# Editing a minibinder against an Ounavirinae phage protein

The target was a phage protein from Ounavirinae, or possibly one domain of it.

Target sequence: MKDLIEKHERPIYLLYKPRKTLYYVSSTGIMIKQNDDLWVTGASYISTADGKVYARPYEMFNKENWEVLDRKQALEMIKKGEITL

Starting binder sequence: QLPALIFIKLRIGPGKKLVVRIDVDNNATVAIATSSDGKKWDERVVARIPNLTDDEVNEIAQVGARNDLDGMLELLERFYRARQ

Structure prediction before any mutation:
């Protein structure tokens, strides 16, 4: 998932498939502290439904549950009613 | 009316929030949301900022994600004035 997110042209959207929730990626390559001696890279993202902000390490995005979308794909899913609001 | 693809809420005070919605065409609607009970929120649009660039949208998203109200007000004022 790291390469899919970091190499993607902006704007970058994330779909969480189990709930059909859509997120806008606000930052990539952020440093997230796992413990006192370990920092990992990840992304921050914003819910399109309620504006809540999340962050997680890239390793916590799996292709089974997460998909990277461009603007056109995100818009098409919203128009088709496929995104949980 | 286009659906919002970015939705930012920043607390201004008790029962009061700054709300920024950016649609698929990069048009921003800026509103003040108020609530007396914390459950029902009434929004009043106070500005519209059309035709934001993707870079401007990302700046707004980053500032919103770090909950930076003063930074957000500065960005929104600057982007609004640039289009007058």
């Amino acid at each position: 998932m790291k390469d899919l997110i970091e190499k993607h042209e902006r704007p970058i959207y994330l779909l969480y498939k189990p709930r059909k929730t859509l997120y806008y990626v606000s930052s990539t390559g952020i440093m997230i502290k796992q413990n006192d001696d370990l920092w990992v890279t990840g992304a921050s993202y914003i819910s399109t439904a309620d504006g809540k902000v999340y962050a997680r390490p890239y390793e916590m995005f799996n292709k089974e549950n997460w998909e990277v979308l461009d603007r056109k794909q995100a818009l098409e899913m919203i128009k088709k009613g496929e995104i949980t609001l | 009316q286009l659906p919002a693809l970015i939705f930012i809420k920043l607390r201004i005070g008790p029962g009061k929030k700054l709300v920024v919605r950016i649609d698929v065409d990069n048009n921003a609607t800026v509103a003040i949301a108020t609530s007396s009970d914390g459950k029902k929120w009434d929004e009043r649009v106070v500005a519209r900022i059309p035709n934001l660039t993707d870079d401007e949208v990302n700046e707004i998203a980053q500032v919103g994600a770090r909950n930076d109200l003063d930074g957000m007000l500065e960005l929104l004022e600057r982007f609004y004035r640039a289009r007058q």

All structures and binding effects described here came from computational prediction, and none was measured.

## 1. Leu2Pro

Leu2Pro in the binder was expected to leave affinity for the target intact. Position 2 lay in a loop at the start of the chain, where neither leucine nor proline held a steady contact with the target. Farther away, binder Ala61 lost its packing against target Ser26, at no evident cost. The starting design remained the parent sequence, the best design so far and the basis for the next mutant.

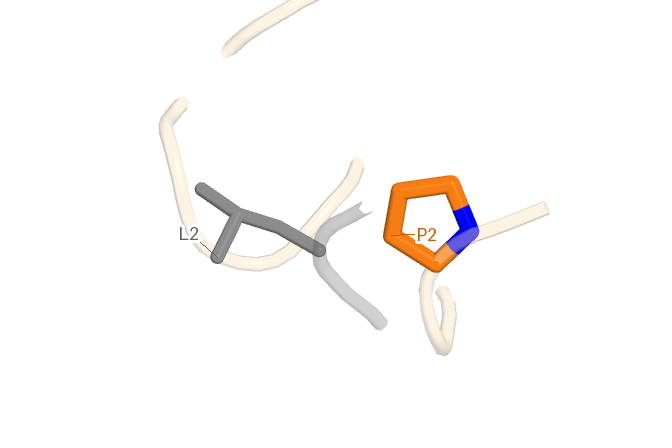
Leu2Pro, with the old side chain in gray and the new one in orange; target residues, blue in these close-ups, are too distant to appear here. Only one of the repeated predictions is pictured each time, with dashes for its possible hydrogen bonds; the discussion ignores those that don't recur across predictions.

## 2. Ile6Lys

Compared with the parent sequence, the Ile6Lys mutant was predicted to bind more weakly. Ile6, on the binder's first strand, had packed against target Tyr24, whereas the mutant could not be placed reliably on the target. Lysine replaced a branched hydrophobic side chain with a flexible, positive one, which may have suited this surface poorly. The edit was dropped.

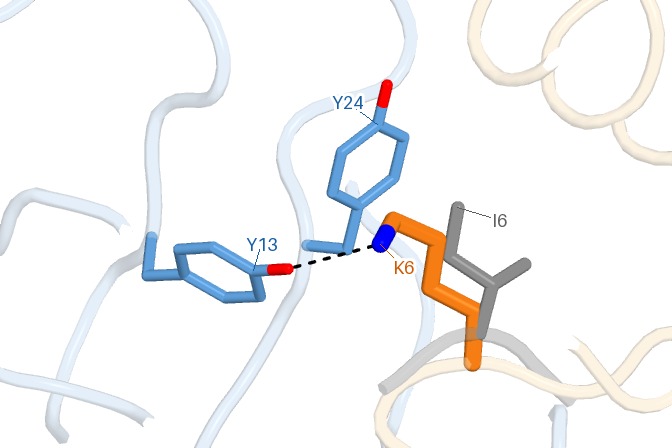
Ile6Lys beside target Tyr13 and Tyr24.

## 3. Phe7Lys

Phe7Lys left predicted binding essentially unchanged. Phe7, also on the binder's first strand, had rested against target Ala49, Asp50 and Gly51. Lysine still packed on Ala49 and added a hydrogen bond to its backbone. Its long carbon chain and polar tip plausibly made up for the missing ring, but with no net gain, the parent sequence kept phenylalanine.

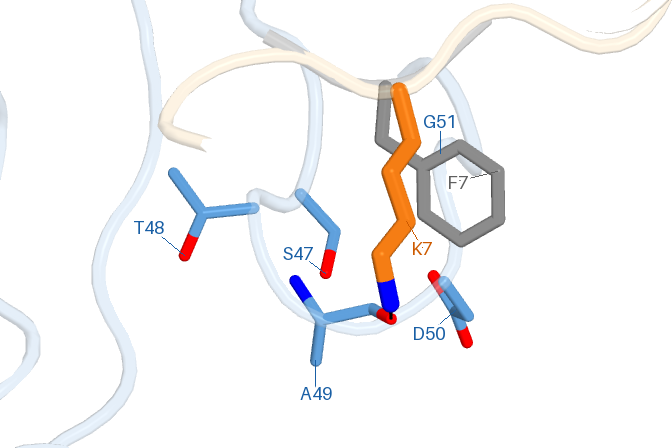
Ile-free stretch of the target from Ser47 to Gly51, shown with the binder edit Phe7Lys.

## 4. Ala65Phe

Ala65Phe in the binder was expected to lower affinity for the target. Ala65, in the first helix, had packed its methyl group against target Ile46. With phenylalanine there, no dependable model of the complex emerged. An aromatic ring can be a good partner for isoleucine, so the likelier problem was a lack of room. Alanine was retained.

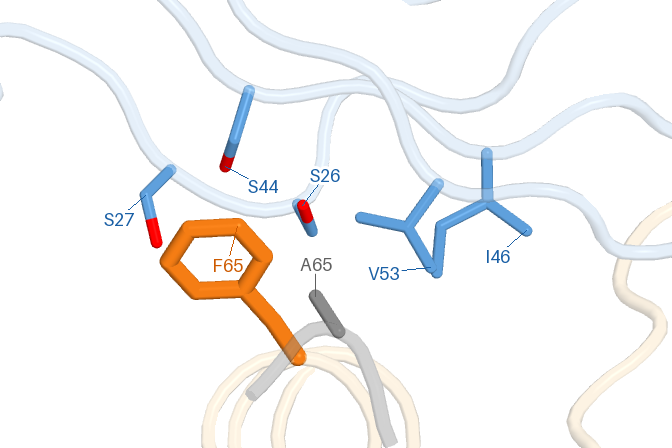
Ala65Phe among target residues including Ser26, Ile46 and Val53.

## 5. Leu5Lys

The Leu5Lys mutant was predicted to bind less tightly than the parent sequence. Leu5, on the binder's first strand, had lain against target Tyr13 and Ile78, and the mutant's position on the target was uncertain. Placing a charge against such hydrophobic side chains costs it favorable interactions with water, which may explain the decline. Leucine stayed.

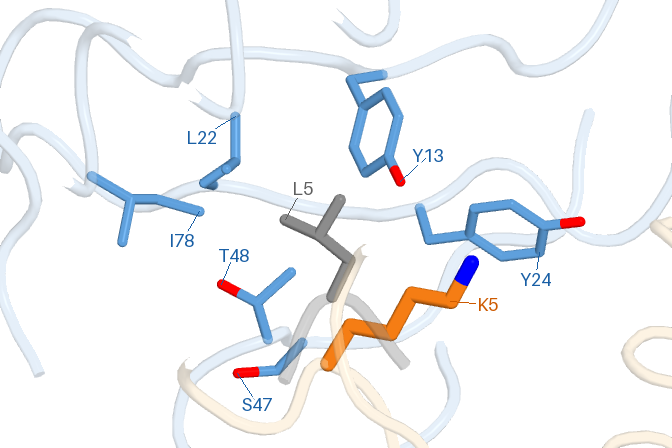
Leu5Lys near target Tyr13, Leu22, Tyr24 and Ile78.

## 6. Asn58Trp

Asn58Trp made little difference to modelled binding. Asn58, in the binder's first helix, had both packed against and hydrogen-bonded to target Arg10. Tryptophan gave up the hydrogen bond but spread across target Arg10, Tyr24 and Ser26. Meanwhile, binder Gln62 lost its hydrogen bond to the backbone of target Ser26, and binder Ala65 came away from target Ile46. The broader packing apparently only offset these losses, and the edit was not kept.

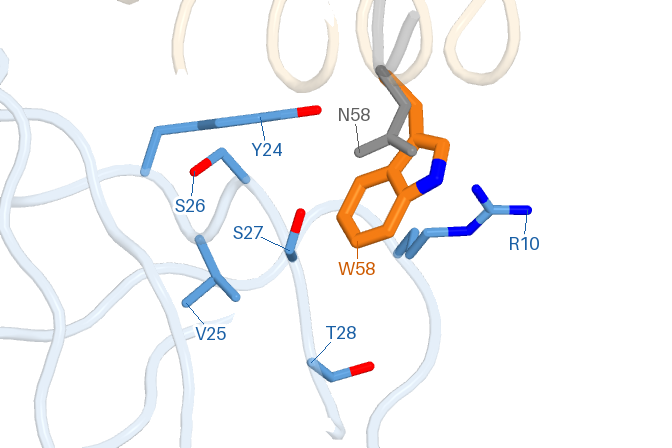
Asn58Trp with target Arg10 and the stretch from Tyr24 to Thr28.

## 7. Ala61Arg

Ala61Arg in the binder was expected to reduce affinity. Ala61, on the same helix, had sat against target Tyr24 and Ser26. The arginine mutant had no trustworthy bound arrangement, so its contacts could not be read. A long, positive side chain may have been crowded here or repelled by nearby target Arg10. The parent sequence was unchanged.

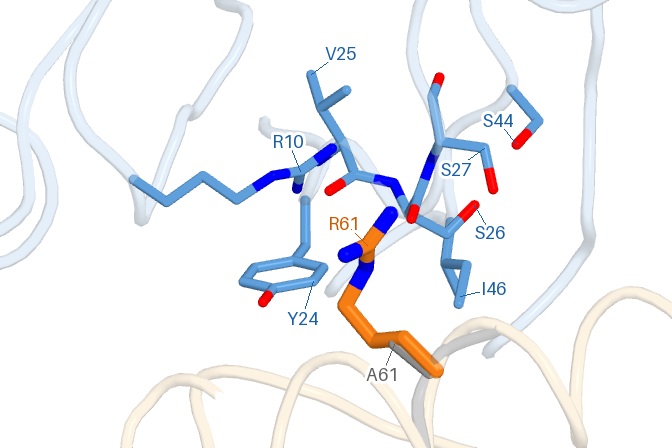
Ala61Arg, with the mutant laid onto the earlier design's pose, near target Arg10, Tyr24, Ser26 and Ile46.

## 8. Ala61Ile

The Ala61Ile mutant and the parent sequence were predicted to bind about equally. The binder shifted, so that isoleucine packed on target Arg10 and Pro11 in place of alanine's partners, Tyr24 and Ser26. Binder Leu5 gained a backbone hydrogen bond to target Tyr13, and binder Phe7 traded target Asp50 and Gly51 for Tyr24 and Ile46. Binder Asn58 lost its hydrogen bond to target Arg10.

The interface thus seemed able to accommodate a larger, uncharged residue by rearranging, with gains and losses roughly cancelling. The edit was set aside.

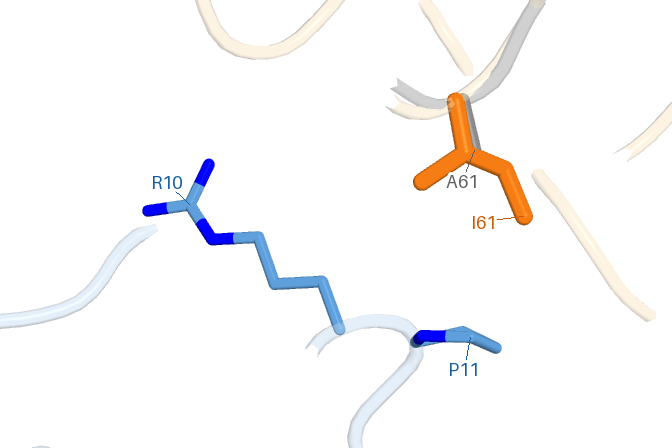
Ala61Ile beside target Arg10 and Pro11, with the old binder laid onto the new pose.

## 9. Pro3Leu

Pro3Leu left computed binding much as it was. Pro3, in the binder's opening loop, had packed against target Ile78, which leucine only grazed. Binder Ala65 also lost contact with target Ile46. That these changes mattered so little suggested that the loop contributed only modestly to the interface. The parent sequence kept proline.

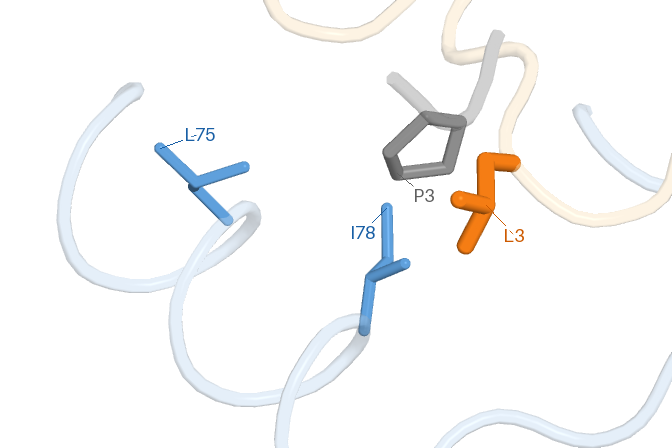
Pro3Leu near target Leu75 and Ile78.

## 10. Lys9Pro

Lys9Pro in the binder was expected to preserve affinity for the target. Lys9, on the first strand, had made only glancing contact with target Asp50. Proline packed against target Gly51, while binder Ala61 lost contact with target Ser26. Proline often disrupts strands because it lacks a backbone amide hydrogen, but this position appeared to tolerate it. The edit offered no advantage and was not carried forward.

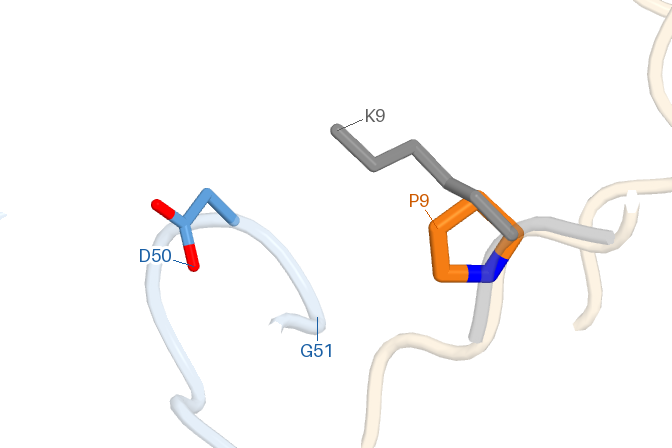
Lys9Pro beside target Asp50 and Gly51.

## 11. Phe7Ala

Against the parent sequence, the Phe7Ala mutant was predicted to be the weaker binder. Removing the ring that had covered target Ala49, Asp50 and Gly51 left the binder without a well-defined placement. Since lysine had been tolerated here, position 7 seemed to need a side chain long enough to reach the target, though not necessarily an aromatic one. Phenylalanine stayed.

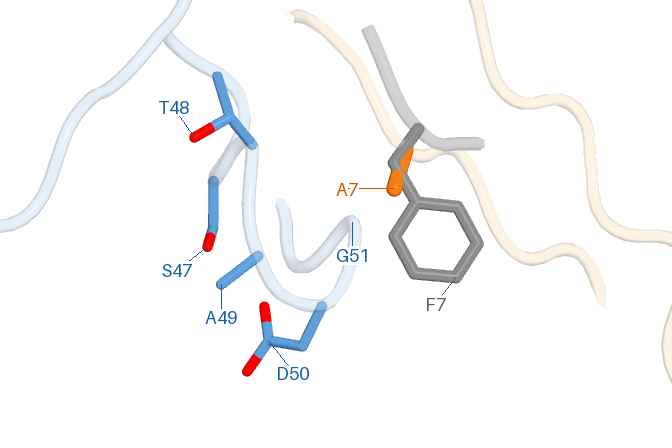
Phe7Ala facing target residues Ser47 through Gly51.

## 12. Ile8Val

Ile8Val had no clear effect on predicted binding. Ile8, on the binder's first strand, had only brushed target Ile46, and valine, shorter by one carbon, made no lasting contact with the target. Binder Ala61 again lost its packing on target Ser26. There had probably been little to lose at position 8, and the starting design remained the parent sequence.

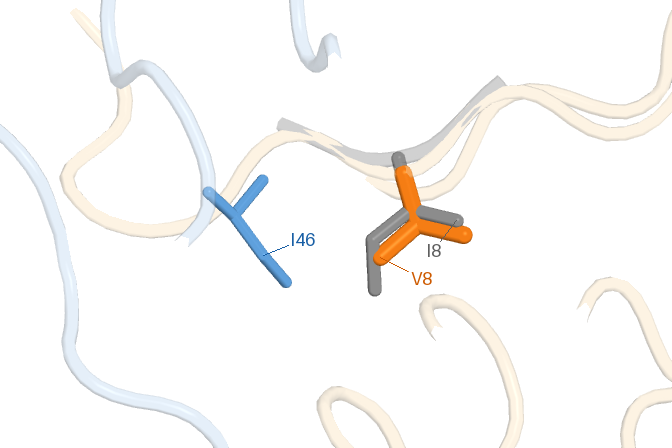
Ile8Val near target Ile46.

## 13. Ile6Glu

Ile6Glu in the binder was expected to raise affinity for the target by a large margin. Like isoleucine, glutamate packed against target Tyr24, but it also hydrogen-bonded to target Tyr13, packed on target Arg71 and formed a salt bridge with that arginine.

The binder settled into a shifted position. Its Leu5 gained packing on target Arg71 and Leu75, and its Phe7 reached target Tyr24 while leaving Asp50 and Gly51. Binder Pro3 came away from target Ile78.

The contrast with Ile6Lys suggested that the sign of the charge mattered. Both side chains have carbon segments that can lie against a tyrosine ring, but glutamate complements Arg71, whereas lysine would repel it. This mutant became the new parent sequence.

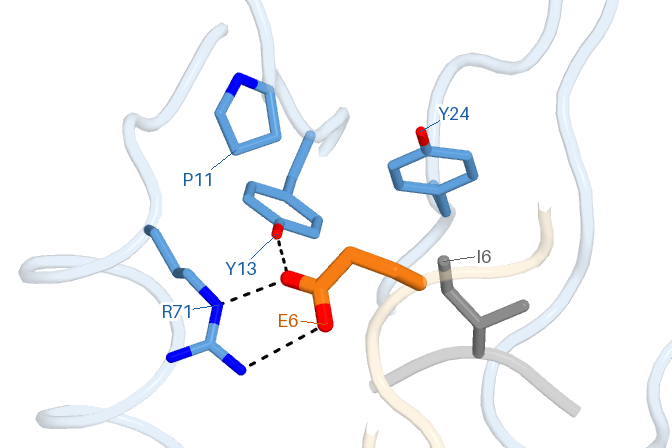
Ile6Glu with target Pro11, Tyr13, Tyr24 and Arg71.

## 14. Ala61Asp

The Ala61Asp mutant was predicted to bind about as well as the new parent sequence. In the shifted complex, binder Ala61 had packed on target Pro11. Aspartate kept that contact, formed a salt bridge with target Arg10, and both packed on and hydrogen-bonded to target Tyr24.

However, binder Gln62 lost its hydrogen bonds to target Glu9 and the backbone of Arg10, along with its packing on Arg10. One helix residue's gain may have been cancelled by its neighbor's loss. The edit was not adopted.

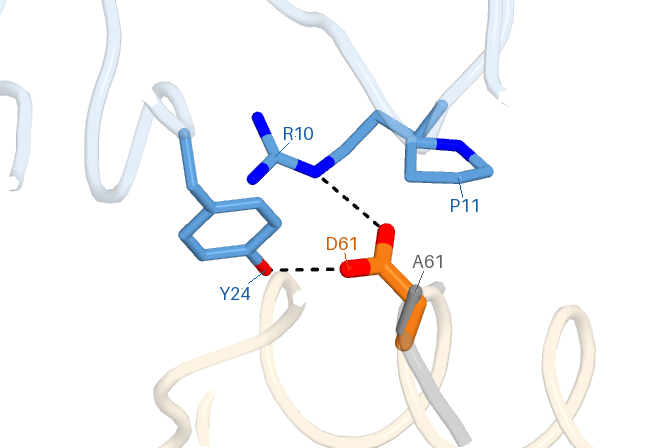
Ala61Asp with target Arg10, Pro11 and Tyr24.

## 15. Lys9Phe

Lys9Phe strengthened predicted binding to the target. In the parent sequence, binder Lys9 now had no steady partner on the target, and phenylalanine made only light contact with target Ile46. A hydrophobic ring may have suited that neighborhood better than a charged chain, but so faint a contact did not fully explain the gain. The mutant, carrying Glu6 and Phe9, became the parent sequence.

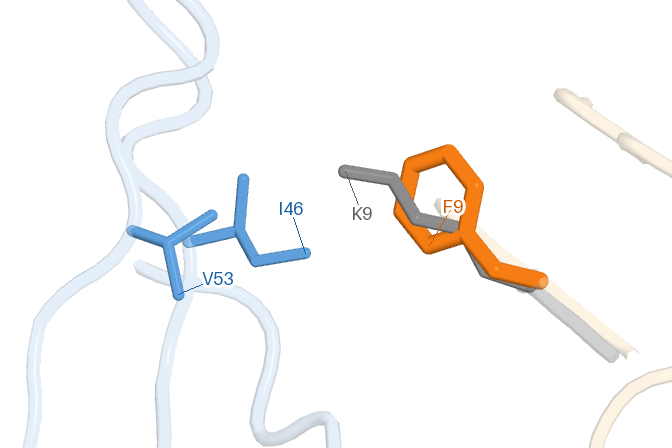
Lys9Phe near target Ile46 and Val53.

## 16. Asp23Leu

Asp23Leu in the binder was expected to lower affinity sharply. Asp23, on the second strand, had formed a hydrogen bond to target Arg71 through its backbone, and the mutant yielded no reliable complex. Leucine has the same backbone groups, so that bond alone did not account for the result. Aspartate may have helped hold the local shape or provided a favorable charge near the arginine. It was retained.

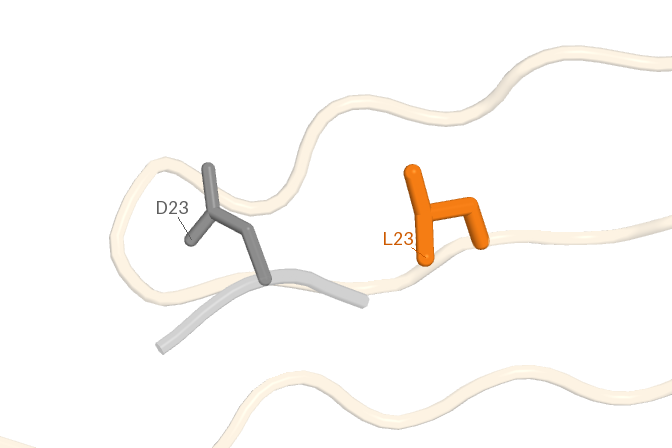
Asp23Leu, with the mutant laid onto the earlier design's pose and no target residue close enough to be drawn.

## 17. Ala61Asp

Compared with the parent sequence, which now contained Phe9, the Ala61Asp mutant was predicted to bind more tightly. Where binder Ala61 had packed only on target Pro11, aspartate packed on both Pro11 and Arg10, formed a salt bridge with Arg10 and hydrogen-bonded to target Tyr24. Binder Gln62 lost just its hydrogen bond to the backbone of target Arg10.

The same edit had been neutral before Phe9 was present. The smaller loss at Gln62 may have let the new contacts pay off, although the contacts did not show how Phe9 might have brought this about. A preference for negative charge near target Arg10 was also consistent with the poor result for arginine and the neutral one for isoleucine. The edit was kept.

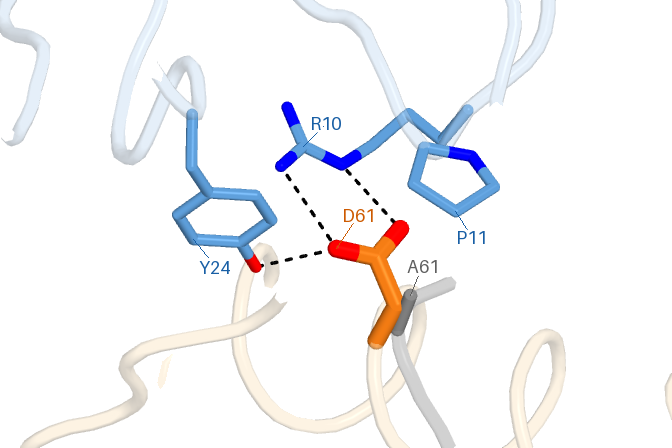
Ala61Asp in the binder carrying Phe9, with target Arg10, Pro11 and Tyr24.

## The final design

The best design combined Ile6Glu, Lys9Phe and Ala61Asp. It was predicted to bind far better than the starting design, and its interface was modelled with confidence.

Final binder sequence: QLPALEFIFLRIGPGKKLVVRIDVDNNATVAIATSSDGKKWDERVVARIPNLTDDEVNEIDQVGARNDLDGMLELLERFYRARQ

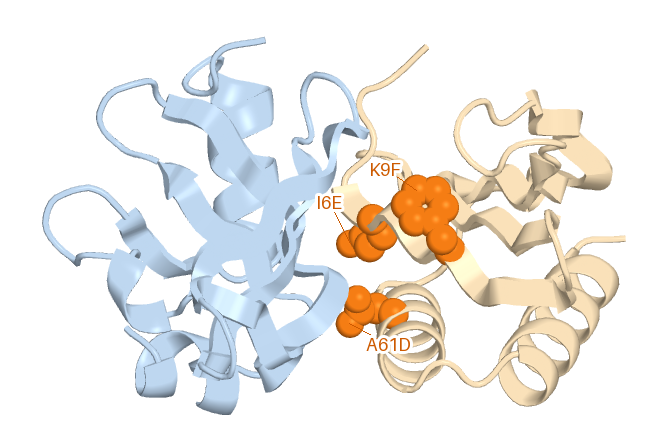
The whole final complex, with the target in pale blue, the binder in pale orange and the side chains that differ from the start as orange spheres.

## What this target wants from a binder

The predictions favored acidic side chains facing the target's Arg71 and Arg10, each also able to hydrogen-bond to a tyrosine. Binder Glu6, which brought the largest gain, linked target Arg71 and Tyr13, while binder Asp61 linked target Arg10 and Tyr24 and helped only once Phe9 was present. Target Arg71 was further held by hydrogen bonds from binder Asn26 and the backbone of Asp23, and by packing from binder Val57.

Around these polar contacts, the models favored hydrophobic packing. Binder Leu5 covered target Tyr13, Arg71, Leu75 and Ile78, with binder Val24 joining it on the last two. Binder position 7 appeared to need a long side chain, and its phenylalanine lay on target Tyr24, Ile46 and Thr48. Binder Phe9 also packed on Ile46, and the small binder Ala65 rested against target Arg10.

The predictions argued against positive charge at binder positions 5, 6 and 61, alanine at 7, a bulky ring at 65 and leucine in place of Asp23. Apart from the last, these were tested only before the binder shifted. The edits at positions 2, 3, 8 and 58 changed little, and new contacts were generally a poor guide to predicted affinity unless weighed against those lost elsewhere.